# Shaping a nanobody against a thioredoxin-like protein

Our target was the thioredoxin-like fold domain-containing protein from Candidatus Hakubella thermalkaliphila.

Target sequence: MVVKVFWQERCPNCPQAKALGERLEEEGLQVEYWDVRMVSGLTEAILHDVMSTPSVVLVDENEQELAAWRSTTPSYHEVRKLLVD

Starting nanobody, numbered sequentially along the chain: QVQLVESGGGLVQAGGSLRLSCGASGTTVSNLFVGWYRQASGKQRELVASISPDGEIFYADSVKGRFTISRDNAKNTVYLQMNSLKPEDTAVYYCKAAELPEDGWSLYWGQGTQVTVSS

The predicted pose of the binder on its target:
Amino acid sequence: MVVKVFWQERCPNCPQAKALGERLEEEGLQVEYWDVRMVSGLTEAILHDVMSTPSVVLVDENEQELAAWRSTTPSYHEVRKLLVD
Amino acid sequence: QVQLVESGGGLVQAGGSLRLSCGASGTTVSNLFVGWYRQASGKQRELVASISPDGEIFYADSVKGRFTISRDNAKNTVYLQMNSLKPEDTAVYYCKAAELPEDGWSLYWGQGTQVTVSS
């Protein structure tokens, strides 16, 4: 499983999404950080129909979307609940 | 209004080539991010290639060395040259574009064009 964090500079709520990603990494999860001002990051964001930052997307080993929080950051517990399920 | 129209899809033998076109109207294509995505029947959509307004290019690993994205500003069109096609490249190919505003972006997409690669 991979947690994808979509972020950009000058984004007031992006620090919370990055902090969530760091906490999940400390717990042993794979986390990817995608800067949407880079062509690679925007390409990835548009794959998941992300239209703004912050956004968080959880995918399985086959890149299938399990959950998405678009234009917001989920709580740590919201994400952990899906991973134990 | 911005409109995108894909063309150039079809049936081709493995090892063959096709060139897809994404023609834009209602805007200048050089101001857009343009990406090609594909979706095979029963599978998740996957990224293929993209080009930014300043000309930065991205390719998925599965198509590097075989596919080339390009932009012709005079024709207001983005192309995807697909060489060395394989049966696993069979999918509906969509071009998607984004205008890059400061706080978010508007998405536009075409109807898709079918590419079928036979063995």

Nothing here was measured; every structure and every outcome was predicted.

## The binder's face against target V39 to D49

Our first step made four swaps in the binder: F33W, S52F, I57Y and P101E. F33 lay on the target's helical V39, L42, T43 and I46. Binder S52 rested on V39, I57 grazed it, and P101 had no steady partner. Scoring the set suggested far poorer binding. No reliable pose emerged, perhaps because the larger rings crowded the helix.

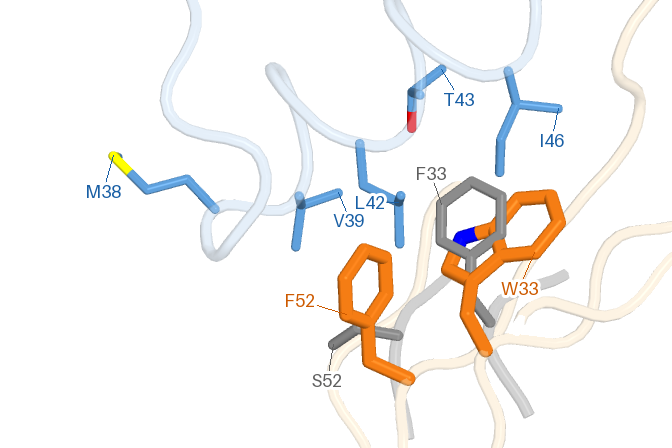
F33W and S52F near target V39, L42, T43 and I46, with old side chains gray, new ones orange and target residues blue. Each close-up shows one of several predicted models, with close polar atoms joined by dashes; a bond that most other predictions lack is treated as absent in the text.

Next came F33D, F58Y, K96E and G104R. Alongside F33, binder F58 covered target V39, S40 and T43; K96 met target I46 and formed a salt bridge with D49; G104 brushed target M51 and S52. This was likely a large setback. The complex was uncertain, but E96 may have repelled target D49.

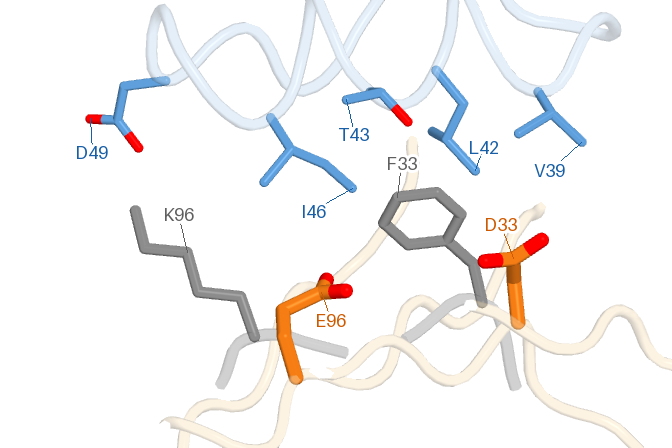
F33D and K96E with target V39, L42, T43, I46 and D49.

S50T changed a serine that sat against target T43 and hydrogen-bonded to it. For this variant, binding probably deteriorated sharply. Threonine kept the hydroxyl and added only a methyl group, so space may have been tight, though there was no dependable structure to check.

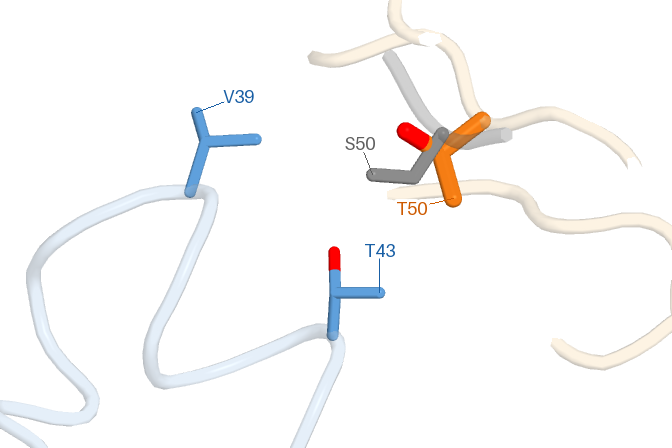
S50T beside target V39 and T43.

Then it was S52P, at the CDR2 serine touching target V39, and the result was a much looser predicted binder than the working design. It found no convincing placement. Proline restricts the backbone and lacks an amide hydrogen, which might have distorted the loop.

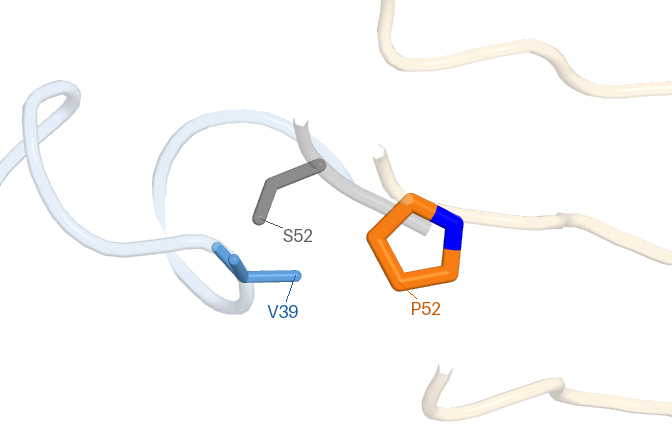
S52P beside target V39.

F33L, S50T, I57T and F58G together altered residues that met the target across V39, S40, L42, T43 and I46. Predicted affinity stood far below that of the working design, with no trustworthy pose. S50T had been damaging alone, and removing two aromatic rings may have added to the harm.

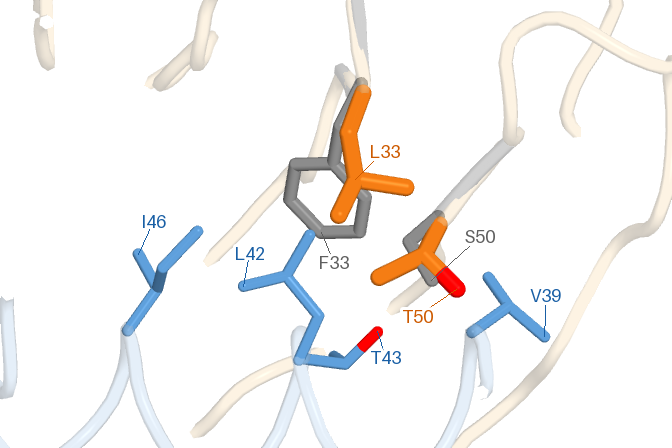
F33L and S50T, overlaid on the earlier design's pose, with target V39, L42, T43 and I46.

The following step paired F33E with L107I. Both old residues touched target I46, and L107 also reached M51. The variant was expected to bind far less tightly than the working design. Its contacts were unresolved, but a charge against the oily part of the helix was a plausible cause.

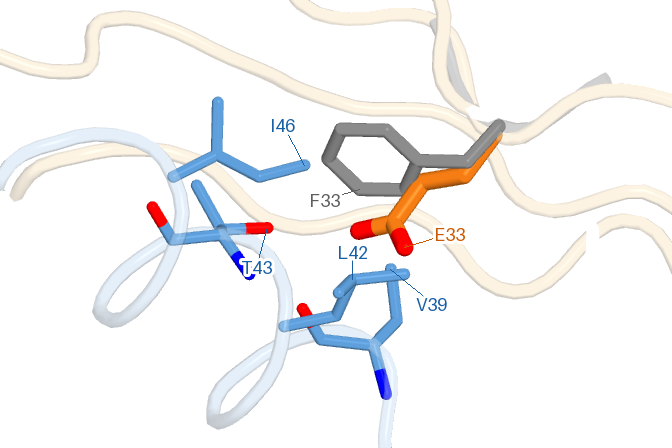
F33E, overlaid on the earlier design's pose, with target V39, L42, T43 and I46.

## Around CDR2 and target V39

E56I replaced a glutamate leaning on target V39. Scoring it suggested much poorer binding. You might have thought isoleucine a natural partner for valine, yet no clear pose emerged, and the contacts did not explain the loss.

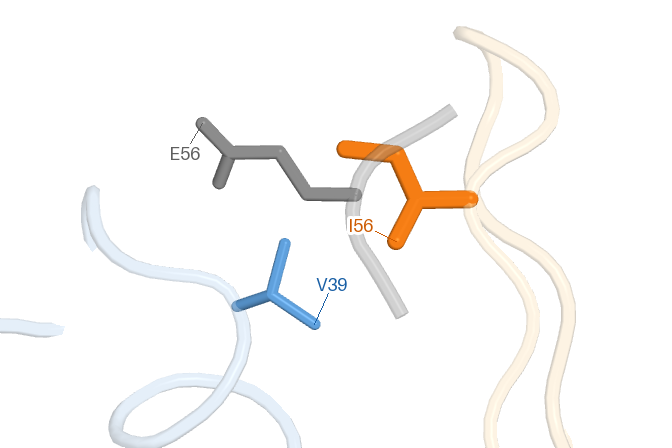
E56I beside target V39.

F58D put a short acid in place of the ring covering target V39, S40 and T43. It was likely a setback. The aspartate only skimmed those residues, and binder S50 lost its packing against T43. The ring's broad surface had probably been useful.

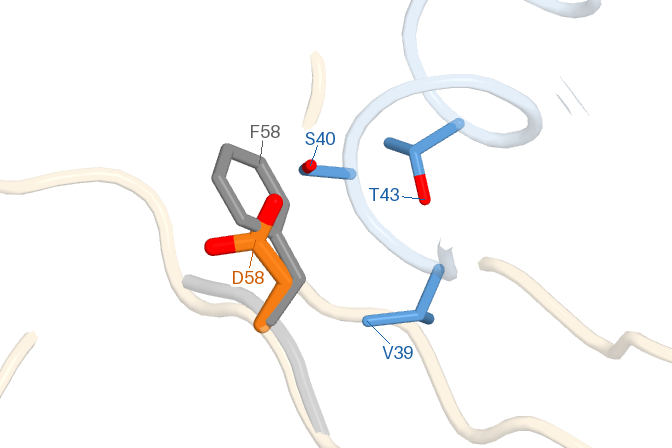
F58D with target V39, S40 and T43.

Now take S52V, F58T, E102Y and L107V. Binder S52 and F58 shared target V39, E102 lightly touched target Q8 and R37, and L107 lay on target I46 and M51. For this variant, binding probably fell steeply. Without a credible complex, we could not separate the four effects.

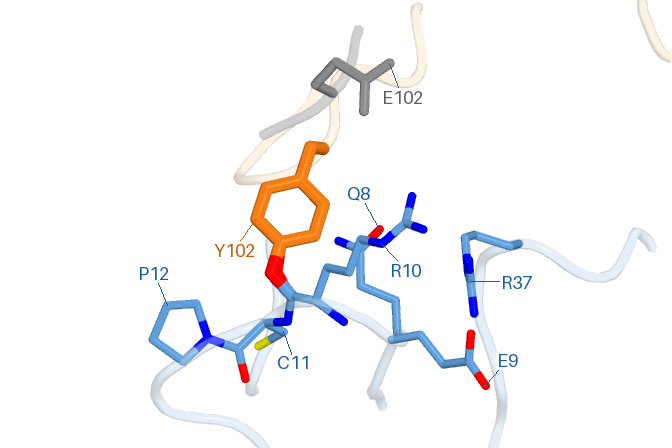
E102Y near target Q8 through P12 and R37.

Then it was F33N alone, replacing the ring that spanned target V39, L42, T43 and I46. The modelled binder was much looser than the working design and had no settled pose. Asparagine is neutral, so exchanging this large hydrophobic ring for a small polar group seemed harmful even without a charge.

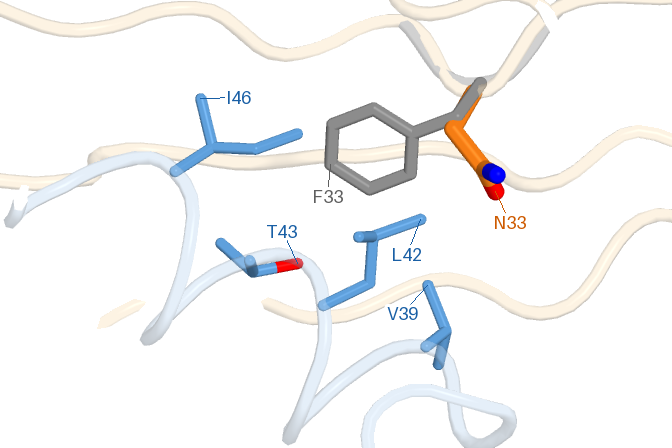
F33N, overlaid on the earlier design's pose, with target V39, L42, T43 and I46.

F58E returned to the ring over target V39, S40 and T43. Computed affinity stood below that of the working design. Glutamate reached S40 and hydrogen-bonded to T43, but binder F33 lost its packing on V39, as did binder S50 on T43. The new bond apparently could not repay that loss.

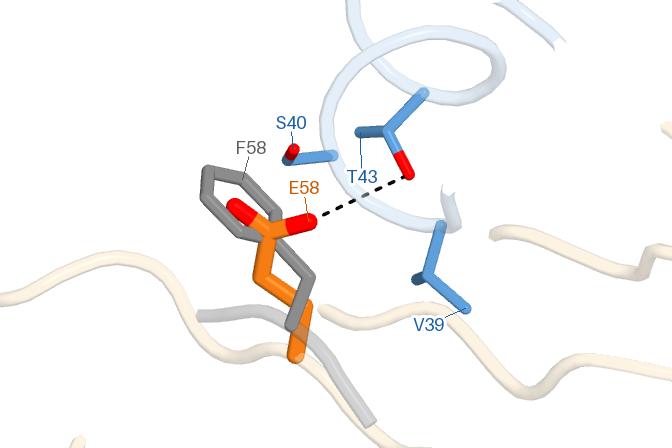
F58E with target V39, S40 and T43.

S52N put an amide in place of the binder serine resting on target V39. This variant was expected to bind more tightly, and it became the working design. N52 still touched V39, while binder F33 let go of it, so the contacts offered no clear explanation. Asparagine may have supported the CDR2 turn in a way proline could not.

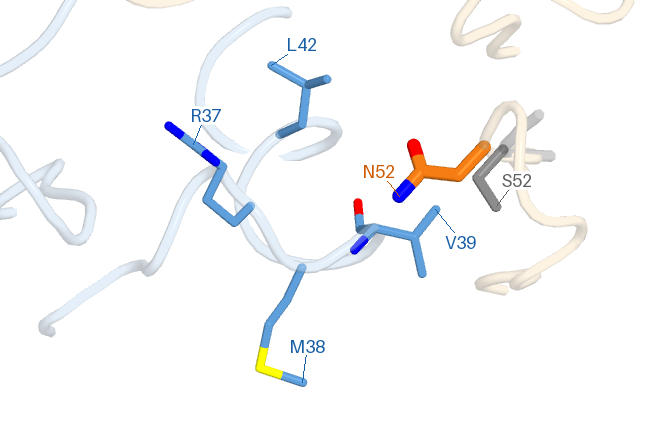
S52N with target R37, M38, V39 and L42.

On that background came F33W and S106V. F33 now lay on target L42, T43 and I46, and S106 grazed target M51. Scoring the pair suggested about unchanged binding, and neither was kept. W33 held the same partners and added a hydrogen bond to T43, while V106 had no steady contact. Binder Y37, L47 and K96 lost packing on target T43, E44 and I46, respectively, so gains and losses may have cancelled.

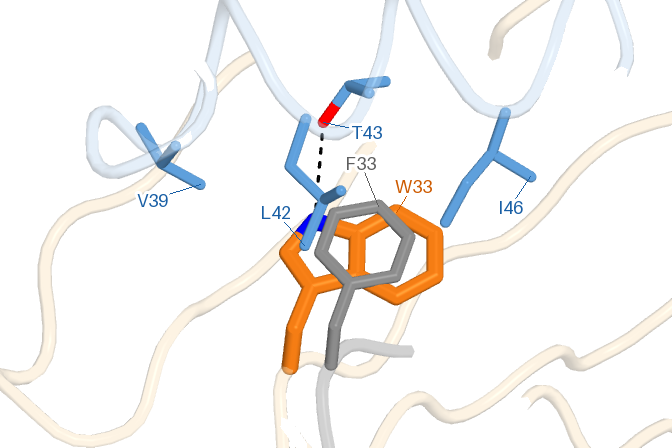
F33W with target V39, L42, T43 and I46.

## CDR3, its neighbours and the target loops

The next step combined S50Y, D103Q, G104A and W105T. Binder S50 bonded to target T43, while D103 and G104 brushed target S52. W105 nestled among target V36, L42 and V50 through T53, hydrogen-bonding to the backbones of V50 and M51. The combination was likely a severe setback, and it gave no reliable pose. Either crowding at binder position 50 or losing the tryptophan could have been responsible.

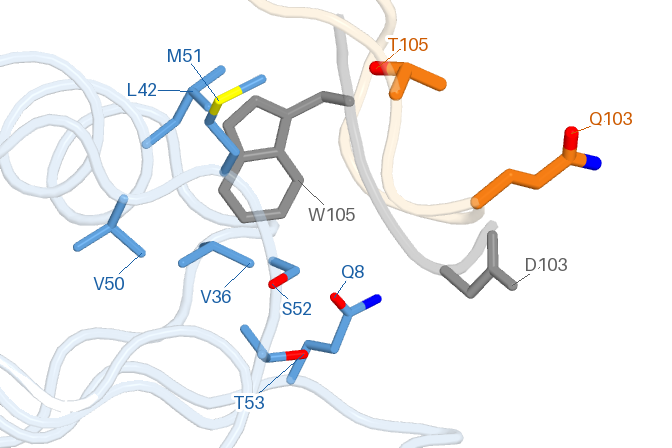
W105T and D103Q with target Q8, V36, L42 and V50 through T53.

I57K, F58W, L100V and S106L followed. F58 covered target V39, S40 and T43, whereas I57, L100 and S106 only skimmed target V39, L42 and M51, respectively. Here binding probably deteriorated greatly. The placement was uncertain; tryptophan may have been too bulky at position 58, but that swap was never tried alone.

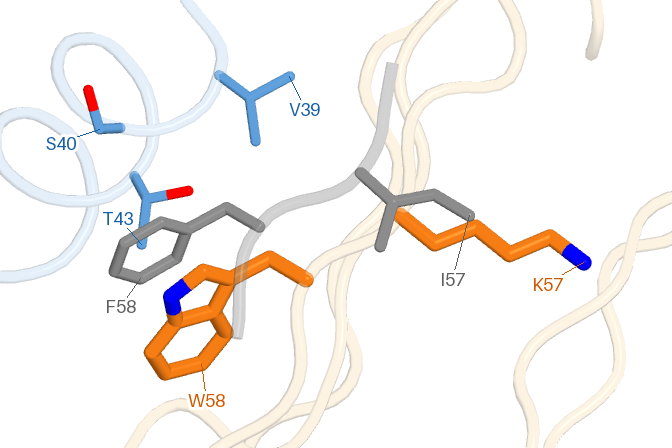
F58W and I57K with target V39, S40 and T43.

Then it was K96Y with W105L, changing the lysine paired with target D49 and the tryptophan lodged against target V36, L42 and the V50 loop. The result was a far looser predicted binder than the working design. Y96 touched target I46 but made no salt bridge. L105 kept only L42 and M51, including the backbone bond to M51.

Binder A98 and L100 gained contacts with target L42 and R37, but binder F33 left T43 and I46, and Y37 lost its bond to T43. Together, the swaps seemed to have loosened the hold on both loop and helix.

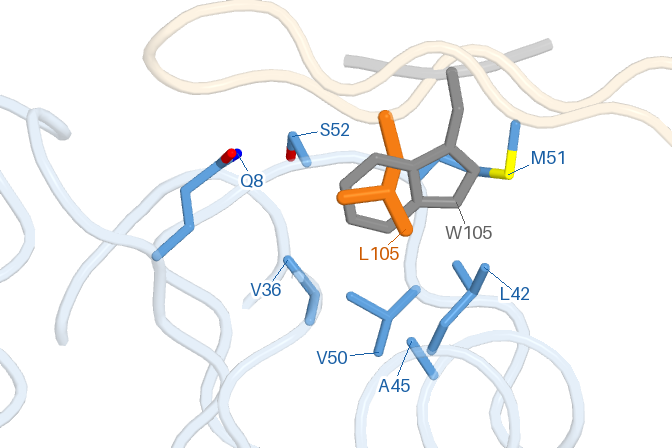
W105L with target V36, L42, V50, M51 and S52.

D103F and G104S changed two residues that made only glancing contact, both with target S52 and G104 also with M51. Predicted affinity stood above that of the working design, and both swaps were carried forward. F103 spread over target Q8, R10, C11 and P12, and its backbone hydrogen-bonded to Q8 and the backbone of T53. S104 settled against target S52. The pair probably helped by extending the interface onto a loop that had been little used.

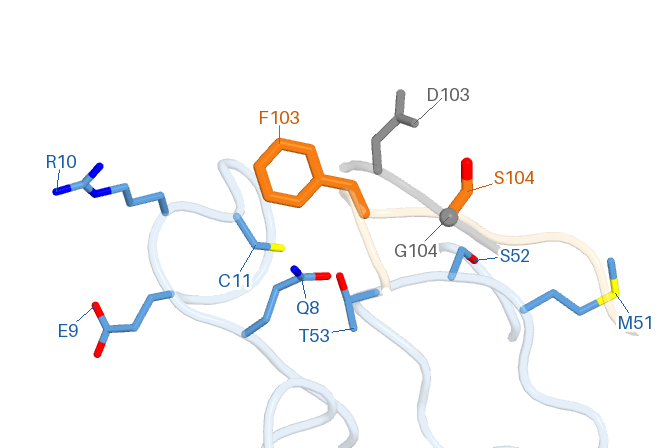
D103F and G104S with target Q8 through C11 and M51 through T53.

Next were F33Y, E56K, S106D and L107P. F33 lay on target L42, T43 and I46, E56 on V39, and L107 on I46 and M51, which S106 also brushed. The variant was expected to bind much less tightly than the working design. No dependable complex emerged; a proline close to binder W105 and the charge reversal at position 56 were both plausible causes.

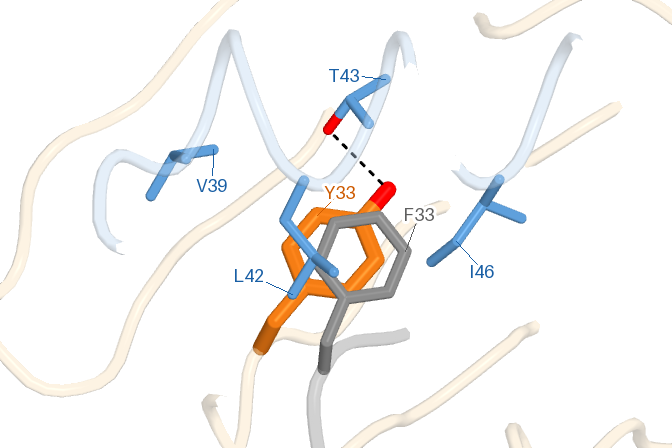
F33Y with target V39, L42, T43 and I46.

T28I, N31D, P53E and L100V changed four residues that had no steady target contact in the working design. Scoring them suggested better binding, and all four were kept. I28 and D31 still had no steady partner, while E53 and V100 grazed target R37. The backbone of binder P101 gained a hydrogen bond to target Q8, and F103 lost target P12. A subtle shift in CDR3, or attraction between E53 and R37, may have helped, but no single swap could be credited.

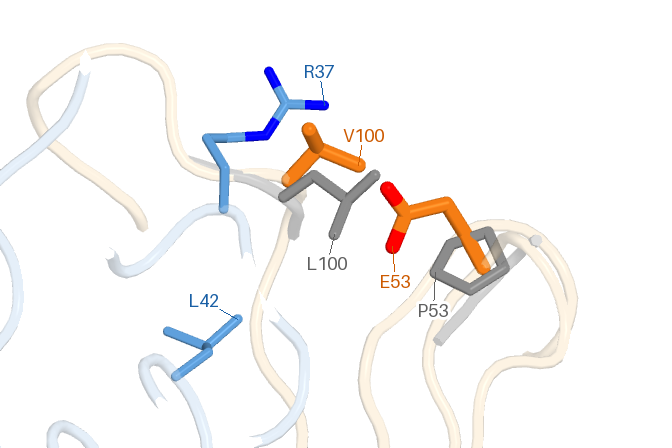
L100V and P53E with target R37 and L42.

## The whole interface

That left the best design, carrying T28I, N31D, S52N, P53E, L100V, D103F and G104S. It was predicted to bind far better than the start, with a confidently modelled interface.

Final sequence: QVQLVESGGGLVQAGGSLRLSCGASGTIVSDLFVGWYRQASGKQRELVASINEDGEIFYADSVKGRFTISRDNAKNTVYLQMNSLKPEDTAVYYCKAAEVPEFSWSLYWGQGTQVTVSS

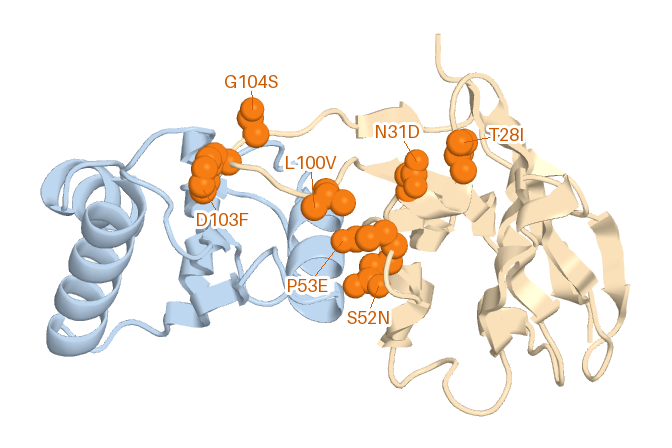
The whole final complex, with the target pale blue, the binder pale orange and side chains that differ from the start as orange spheres.

So what did this target want? Along its helix, the predictions favored aromatic rings at binder positions 33 and 58, a small serine at 50 against target T43, and asparagine at 52 and glutamate at 56 beside target V39. Binder Y37 bonded to the T43 backbone, and the positive R45 and K96 paired with target D49.

In CDR3, they favored tryptophan at 105 against the target's V50 loop, with leucine retained at 107, and phenylalanine at 103 together with serine at 104, reaching target Q8 to C11 and S52.

They argued against a small polar residue at binder position 33, acids at 58, even an extra methyl at 50, proline at 52, isoleucine at 56, and giving up K96 and W105 together. The predicted gains came from keeping the core side chains and adjusting the loops around them.